The target was a UBC core domain-containing protein from Agaricomycetes.

Target sequence: MTHWNGTIIGPGQTVHENRIYSLRIDCGETYPDDPPTVRFISRVNLPFVNQSNGVVERSKLNVLVNWTRSESIETLLVSIRREMASFNNRKLPQPPEGSTF

Starting nanobody, numbered sequentially rather than by an antibody scheme: DVQLVESGGGLVQPGGSLRLSCAASGFTSSIGRMSWFRQAPGKEREFIGAINVSTGRTYYADSEKGRFTISRDNSKNTLYLQMNSLRPEDTAVYYCAAVLAVRVNKSGPTHYWGQGTLVTVSS

Predicted starting complex, target first:
Amino acid sequence: MTHWNGTIIGPGQTVHENRIYSLRIDCGETYPDDPPTVRFISRVNLPFVNQSNGVVERSKLNVLVNWTRSESIETLLVSIRREMASFNNRKLPQPPEGSTF
Amino acid sequence: DVQLVESGGGLVQPGGSLRLSCAASGFTSSIGRMSWFRQAPGKEREFIGAINVSTGRTYYADSEKGRFTISRDNSKNTLYLQMNSLRPEDTAVYYCAAVLAVRVNKSGPTHYWGQGTLVTVSS
């Protein structure tokens, strides 16, 4: 088990713009064959993030559903950032900046 | 290797102007935000302002009174700080900082920092 920290700057032209999101990433023994677990530390309102604990729900994020060993922690976080800018997510009401799960 | 290199500091008379530059090089991942900070002798490092790299939108500390302007040359990955109407209390080391759009590490700071450039405003 290896533990990583992630940082995402909220994409421009969204309600997330300029916010710094902190995440925790845990890679199990079968990584990269299996995806890591990802948890937001910074509060964020997204349909693929469990609002009770910040866990990114595997079944609700396409890059995790379609995970292949060619993905990495970085490509996963880039995909999450891209989803934050999607039409359905770019204007979702957000919790106060700086709040945490 | 990642570098932020500030330049343009020096000695200037009160009321004068300076333009600081910060050249970013060696970044293999996209920079999300670039910022200016300063640290006066005996004080904590103070945020001046930032620019969002993708939108060009600038943000300034509440204490900033409009004498300083942040801009960026997209083609050269260079951040600028235009400082006008300088006063002795603006004397400080001025630092450039960058935060990646996405970053993964085991430990370490969120910001990449330059070495700083000294600005002295002296009557």

Every structure and binding outcome here was predicted by a model, and none was measured.

## Mutant 1

We begin in the binder's CDR3, with N to V at position 105 and K to V at position 106. Both old residues hydrogen-bonded through their backbones to target N5, and K106 lay against target W4.

The prediction hardly changed, so the starting design remained the parent sequence. The pose shifted, however: V105 paired with target T7, and V106 met target W4, I73 and E74. Contacts lost in CDR1 and CDR2 may have offset these gains.

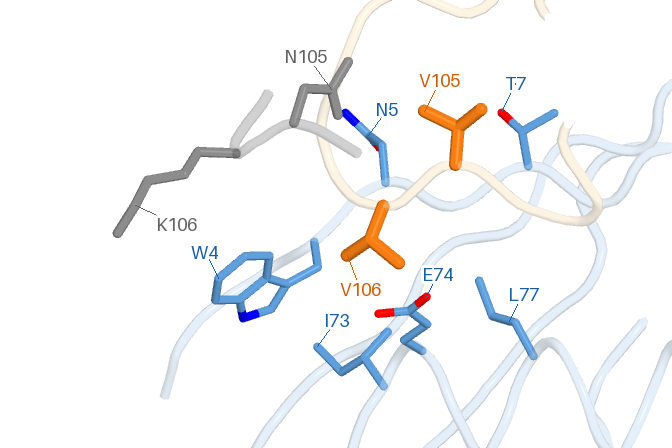
N to V at position 105 and K to V at 106 (old gray, new orange), with the old binder overlaid on the new pose, near target W4, T7 and I73 (blue). Each close-up shows one of several predicted models, with close polar atoms joined by dashes; the text follows the consensus of the predictions, so the two can differ.

## Mutant 2

Next came R to K at position 33, in CDR1, and K to A at position 106. R33 grazed target N18 and I20, while K106 rested on target W4.

The predicted loss was large. The contacts were essentially unchanged and did not explain it.

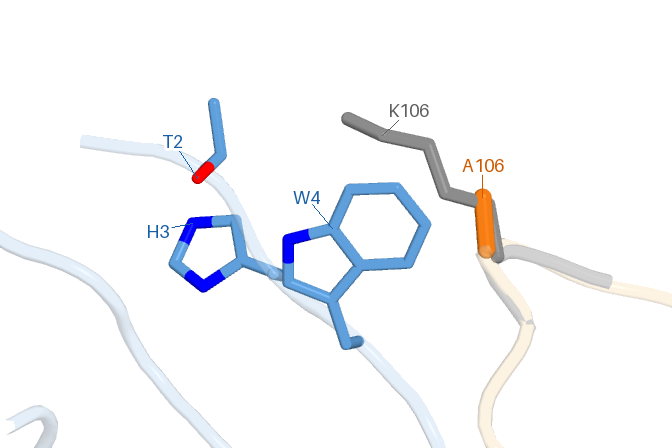
K to A at position 106, beside target W4.

## Mutant 3

R to N at position 33 accompanied Y to I at position 59, in CDR2. Both old residues reached target N18, the tyrosine more fully.

This mutant came out behind in the prediction. Neither replacement kept a steady contact, perhaps because both were too short.

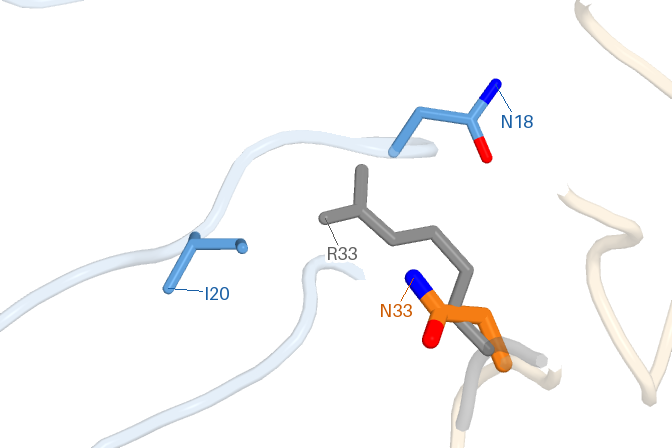
R to N at position 33, near target N18 and I20.

## Mutant 4

Back beside target N5 and W4, the substitutions were N to D at position 105 and K to R at position 106.

Predicted affinity decreased. The same contacts persisted, so the cause was unclear, though a negative charge at 105 may have been unwelcome.

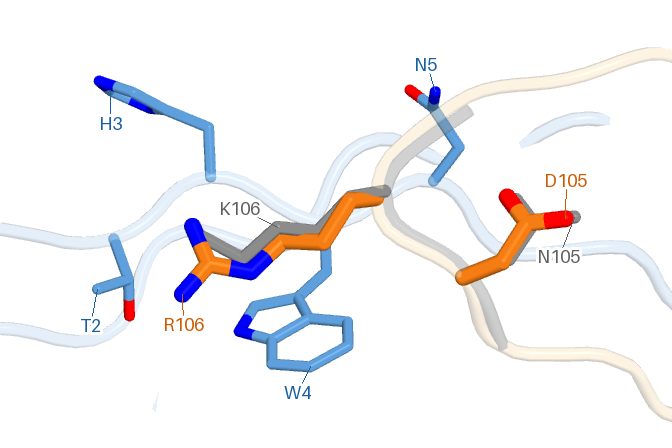
N to D at position 105 and K to R at 106, by target W4 and N5.

## Mutant 5

This mutant combined S to Y at position 29, Y to I at position 59 and K to Q at position 106. The old residues contacted target E74, N18 and W4, respectively.

The combination was predicted to be harmful. Q106 preserved the lysine's contacts, but Y29 leaned on target E74 without serine's hydrogen bond, and I59 let go of target N18. Either loss could have mattered.

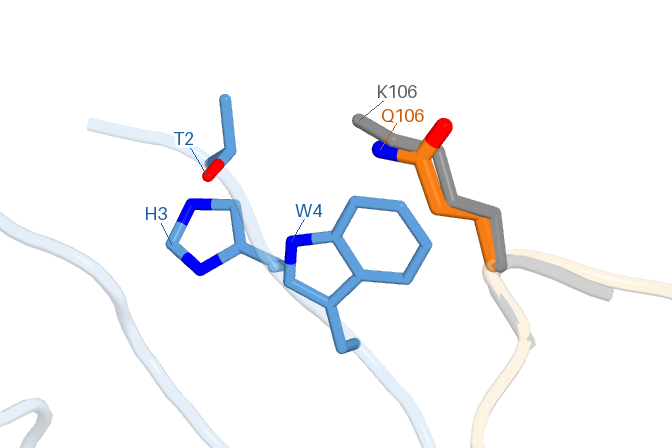
K to Q at position 106, beside target W4.

## Mutant 6

In CDR2, S to Y at position 54 joined T to I at position 55. S54 brushed target G12, while T55 sat against it and hydrogen-bonded to target E17.

Predicted affinity decreased sharply, and no reliable pose emerged. Isoleucine lacks threonine's hydroxyl, and tyrosine may have crowded the target loop.

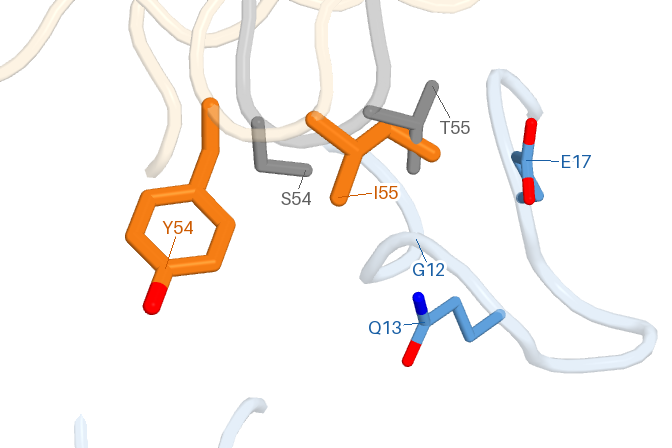
S to Y at position 54 and T to I at 55, near target G12 and E17.

## Mutant 7

Two arginines changed, with R to K at positions 33 and 57. R33 skimmed target N18 and I20, and R57 formed a salt bridge with target E17.

The result was a predicted loss. K33 kept its faint contacts, but K57 scarcely reached target E17, and binder S29 lost its hydrogen bond. Positive charge alone apparently could not replace arginine's reach.

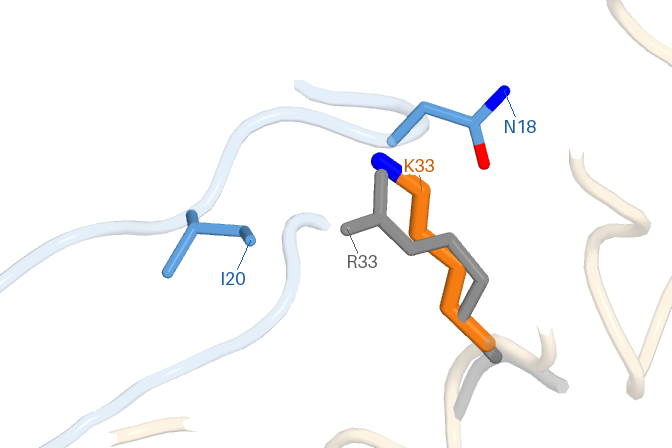
R to K at position 33, near target N18 and I20.

## Mutant 8

R to A at position 57 came with N to E at position 105 and K to T at position 106. The original residues engaged target E17, N5 and W4.

The mutant came out far behind in the prediction and could not be placed with confidence. Alanine cannot form a salt bridge, a plausible cause, although the other substitutions may have contributed.

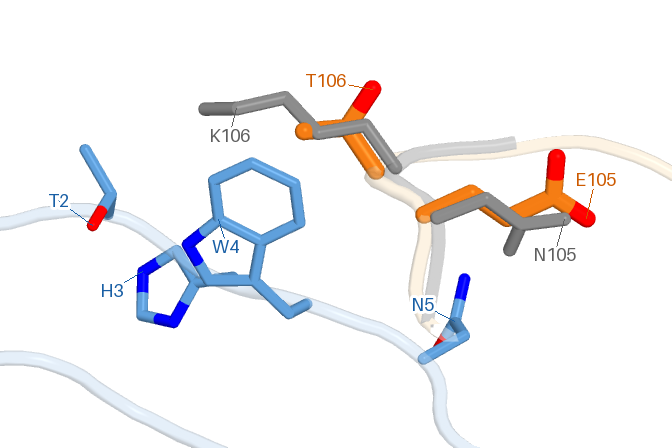
N to E at position 105 and K to T at 106, by target W4 and N5.

## Mutant 9

Here the substitutions were S to Y at position 54, at the fringe of target G12, and V to K at position 104. V104 nestled among target W4, I73 and L77.

A large predicted loss followed, with an uncertain pose. Putting a charge into that hydrophobic patch was probably costly, though Y54 was also a suspect in mutant 6.

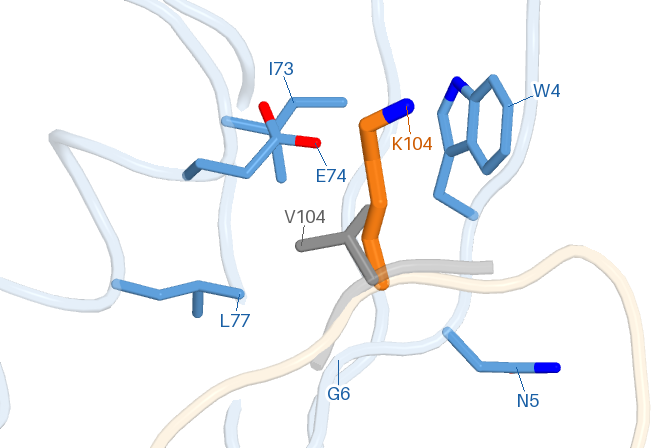
V to K at position 104, with target W4, I73 and L77.

## Mutant 10

R to M at position 103 was paired with K to R at position 106. R103 bonded backbone to backbone with target T7, and K106 lay on target W4.

The pair was predicted to be harmless, with no gain, and was not kept. Those contacts survived, and R106 added a hydrogen bond to the backbone of target H3. Position 103 probably tolerated change because it bonded through its main chain.

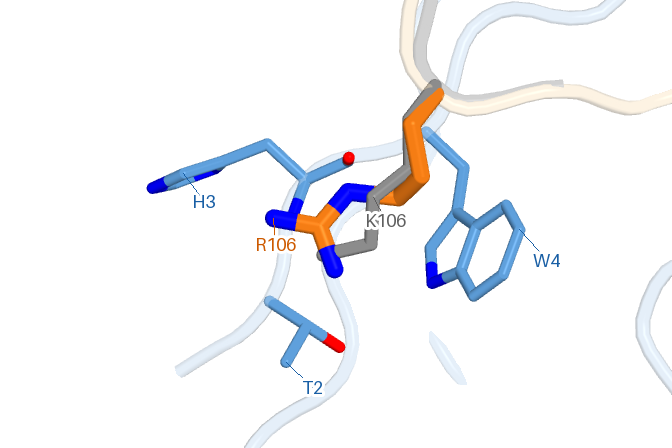
K to R at position 106, beside target H3 and W4.

## Mutant 11

Now consider S to K at position 54, R to E at position 57 and R to L at position 103. The old residues grazed target G12, bridged to target E17 and paired with target T7, respectively.

This was predicted to be very harmful, leaving no trustworthy pose. E57 may have repelled target E17, and K54 may have been unfavorable near target R81.

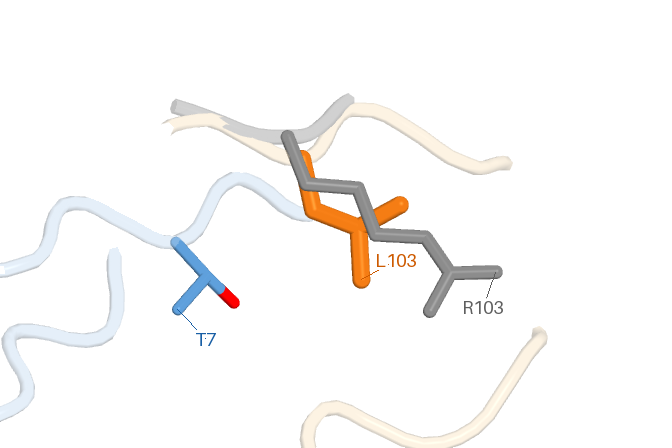
R to L at position 103, beside target T7.

## Mutant 12

S to E at position 54 came with R to L at position 103. The serine only brushed target G12, and the arginine's backbone bonded to target T7.

This mutant came out ahead in the prediction and became the parent sequence. E54 hydrogen-bonded to the backbone of target G12 and formed a salt bridge with target R81. L103 kept the backbone pairing, while binder N52 lost its bond to target N18. The new charge pair was the likeliest explanation, though neither substitution was tested alone.

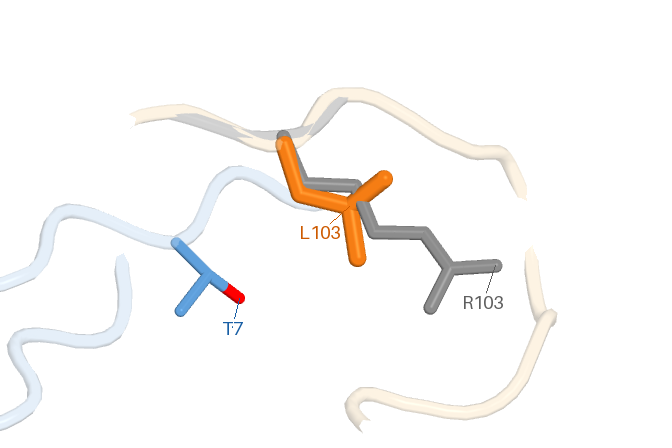
R to L at position 103, next to target T7.

## Mutant 13

E to S at position 54 and R to K at position 57 replaced the partners of target R81 and E17. With them came V to I at position 102, which rested on the target helix at L77, V78 and R81.

Predicted affinity decreased relative to the new parent sequence. I102 retained the helix contacts, so the disappearance of both salt bridges was the more probable cause.

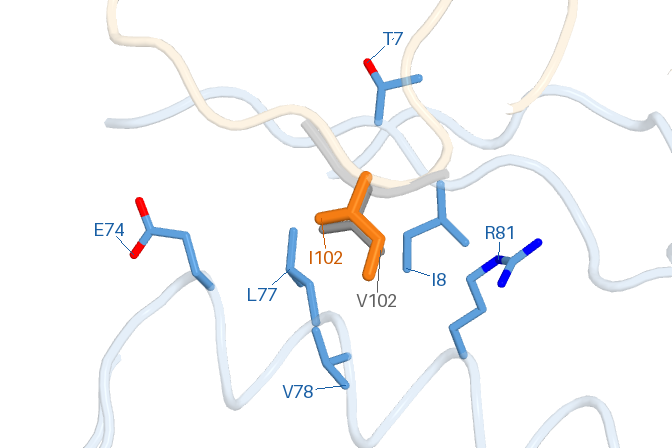
V to I at position 102, with target L77, V78 and R81.

## Mutant 14

R to H at position 57 and K to S at position 106 altered the residues facing target E17 and W4.

The prediction put this mutant behind. S106 maintained the lysine's contacts, but H57 offered target E17 only a hydrogen bond, presumably a poor exchange for a salt bridge.

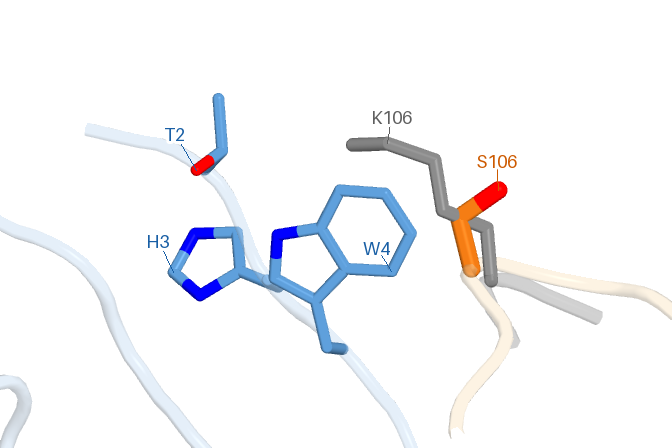
K to S at position 106, beside target W4.

## Mutant 15

Next were R to L at position 33 and A to L at position 101. In this parent sequence, R33 lay against target I20, while A101 touched target R81 and paired with the backbone of target I9.

There was a predicted gain, and both substitutions were carried forward. L33 contacted target I9 and I20, and L101 kept alanine's contacts. Binder V99 also reached target I20, and binder N52 regained its hydrogen bond as S29 lost its own. Better hydrophobic coverage of the two isoleucines may explain the pair's advantage.

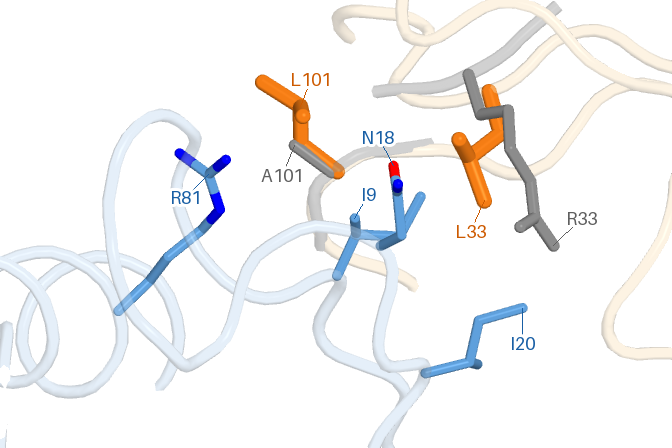
R to L at position 33 and A to L at 101, with target I9, I20 and R81.

## Mutant 16

V to W at position 53 accompanied K to R at position 106. V53 had no consistent target contact, and K106 rested on target W4.

Together they were predicted to be harmful. R106 again bonded to target H3, but W53 found no partner, and binder E54 and T55 lost hydrogen bonds. The bulky tryptophan may have disturbed CDR2.

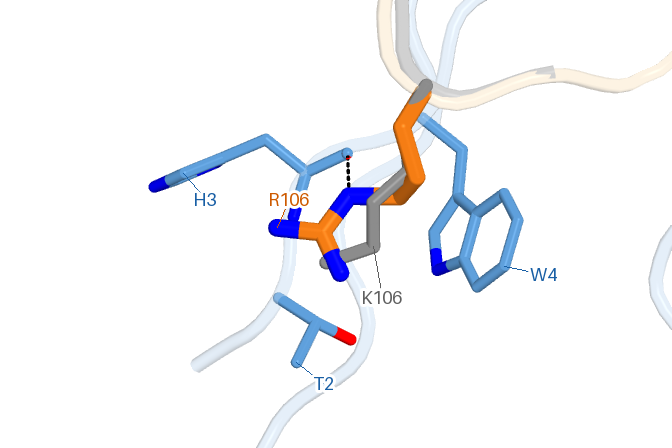
K to R at position 106, near target H3 and W4.

## Mutant 17

Further along CDR3 came S to D at position 107, P to R at position 109 and H to Y at position 111. S107 grazed target N5, and the others made no lasting contact.

Predicted affinity increased, making this the parent sequence. D107, R109 and Y111 only brushed target N5, T7 and I20, respectively, and binder Y59 lost hydrogen bonds. These contacts did not account for the gain.

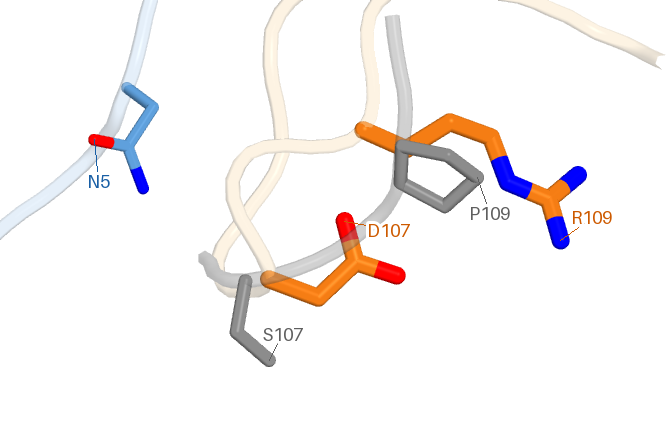
S to D at position 107 and P to R at 109, near target N5.

## Mutant 18

K to G at position 106 was combined with G to R at position 108. K106 engaged target W4 and N5, while G108 just reached the latter.

The predicted loss was large. G106 retained only faint contact, and R108 sat close to target R24. Lost packing and charge repulsion may both have contributed.

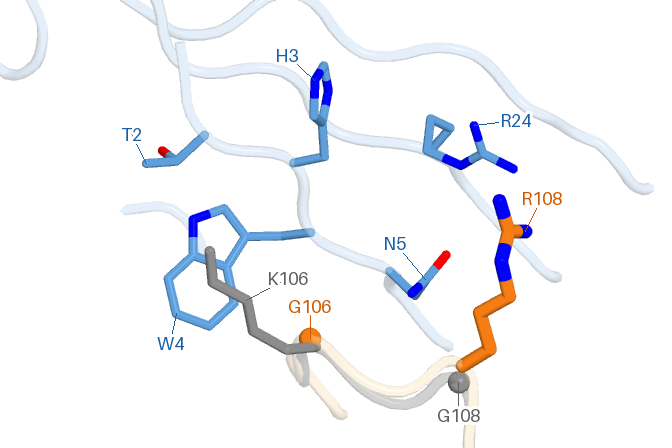
K to G at position 106 and G to R at 108, with target W4, N5 and R24.

## Mutant 19

V to L at position 102 joined N to T at position 105. V102 lay on target L77 and V78, and N105 paired with the backbone of target N5.

Predicted affinity held about level, and the parent sequence stayed. T105 kept the pairing, and L102 added target I8, perhaps offset by binder L101 losing target R81.

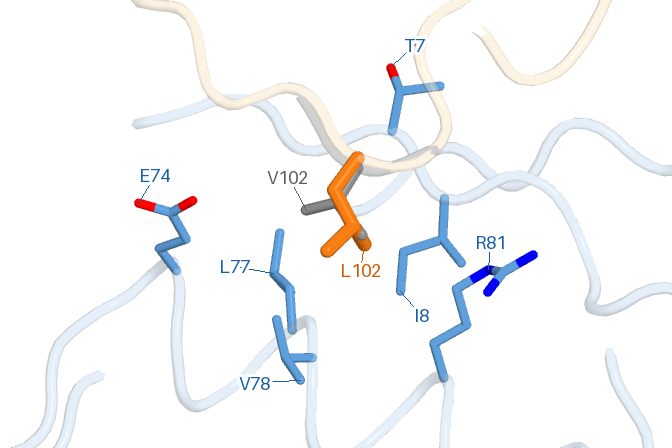
V to L at position 102, with target I8, L77 and V78.

## What the predictions favored

The best design was mutant 17, which included the substitutions of mutants 12 and 15. It came out far ahead of the start in the prediction, with a confidently modelled interface.

Final sequence: DVQLVESGGGLVQPGGSLRLSCAASGFTSSIGLMSWFRQAPGKEREFIGAINVETGRTYYADSEKGRFTISRDNSKNTLYLQMNSLRPEDTAVYYCAAVLLVLVNKDGRTYYWGQGTLVTVSS

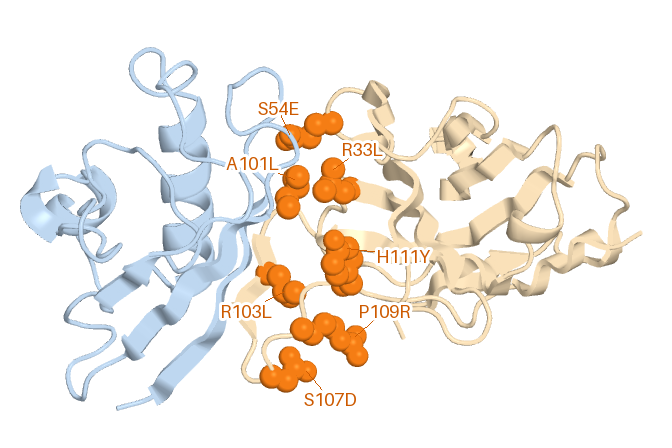
The final complex, with the target pale blue, the binder pale orange and the substituted side chains as orange spheres.

The predictions favored a CDR3 whose backbone at 101, 103 and 105 paired with the target strand at I9, T7 and N5. Around it, they favored hydrophobic side chains at 102 and 104 against the helix and at 33 and 99 over target I9 and I20, with a residue such as lysine at 106 covering target W4.

In CDR2, the preference was largely polar: glutamate at 54 for target R81, threonine at 55 and arginine at 57 for target E17, and asparagine at 52 and tyrosine at 59 for target N18.

Because substitutions came in groups, the warnings were tentative. The predictions argued against replacing binder R57 or Y59, and against bulky aromatics at 53 or 54, lysine at 104, acids at 105, very small residues at 106 and a positive charge at 108.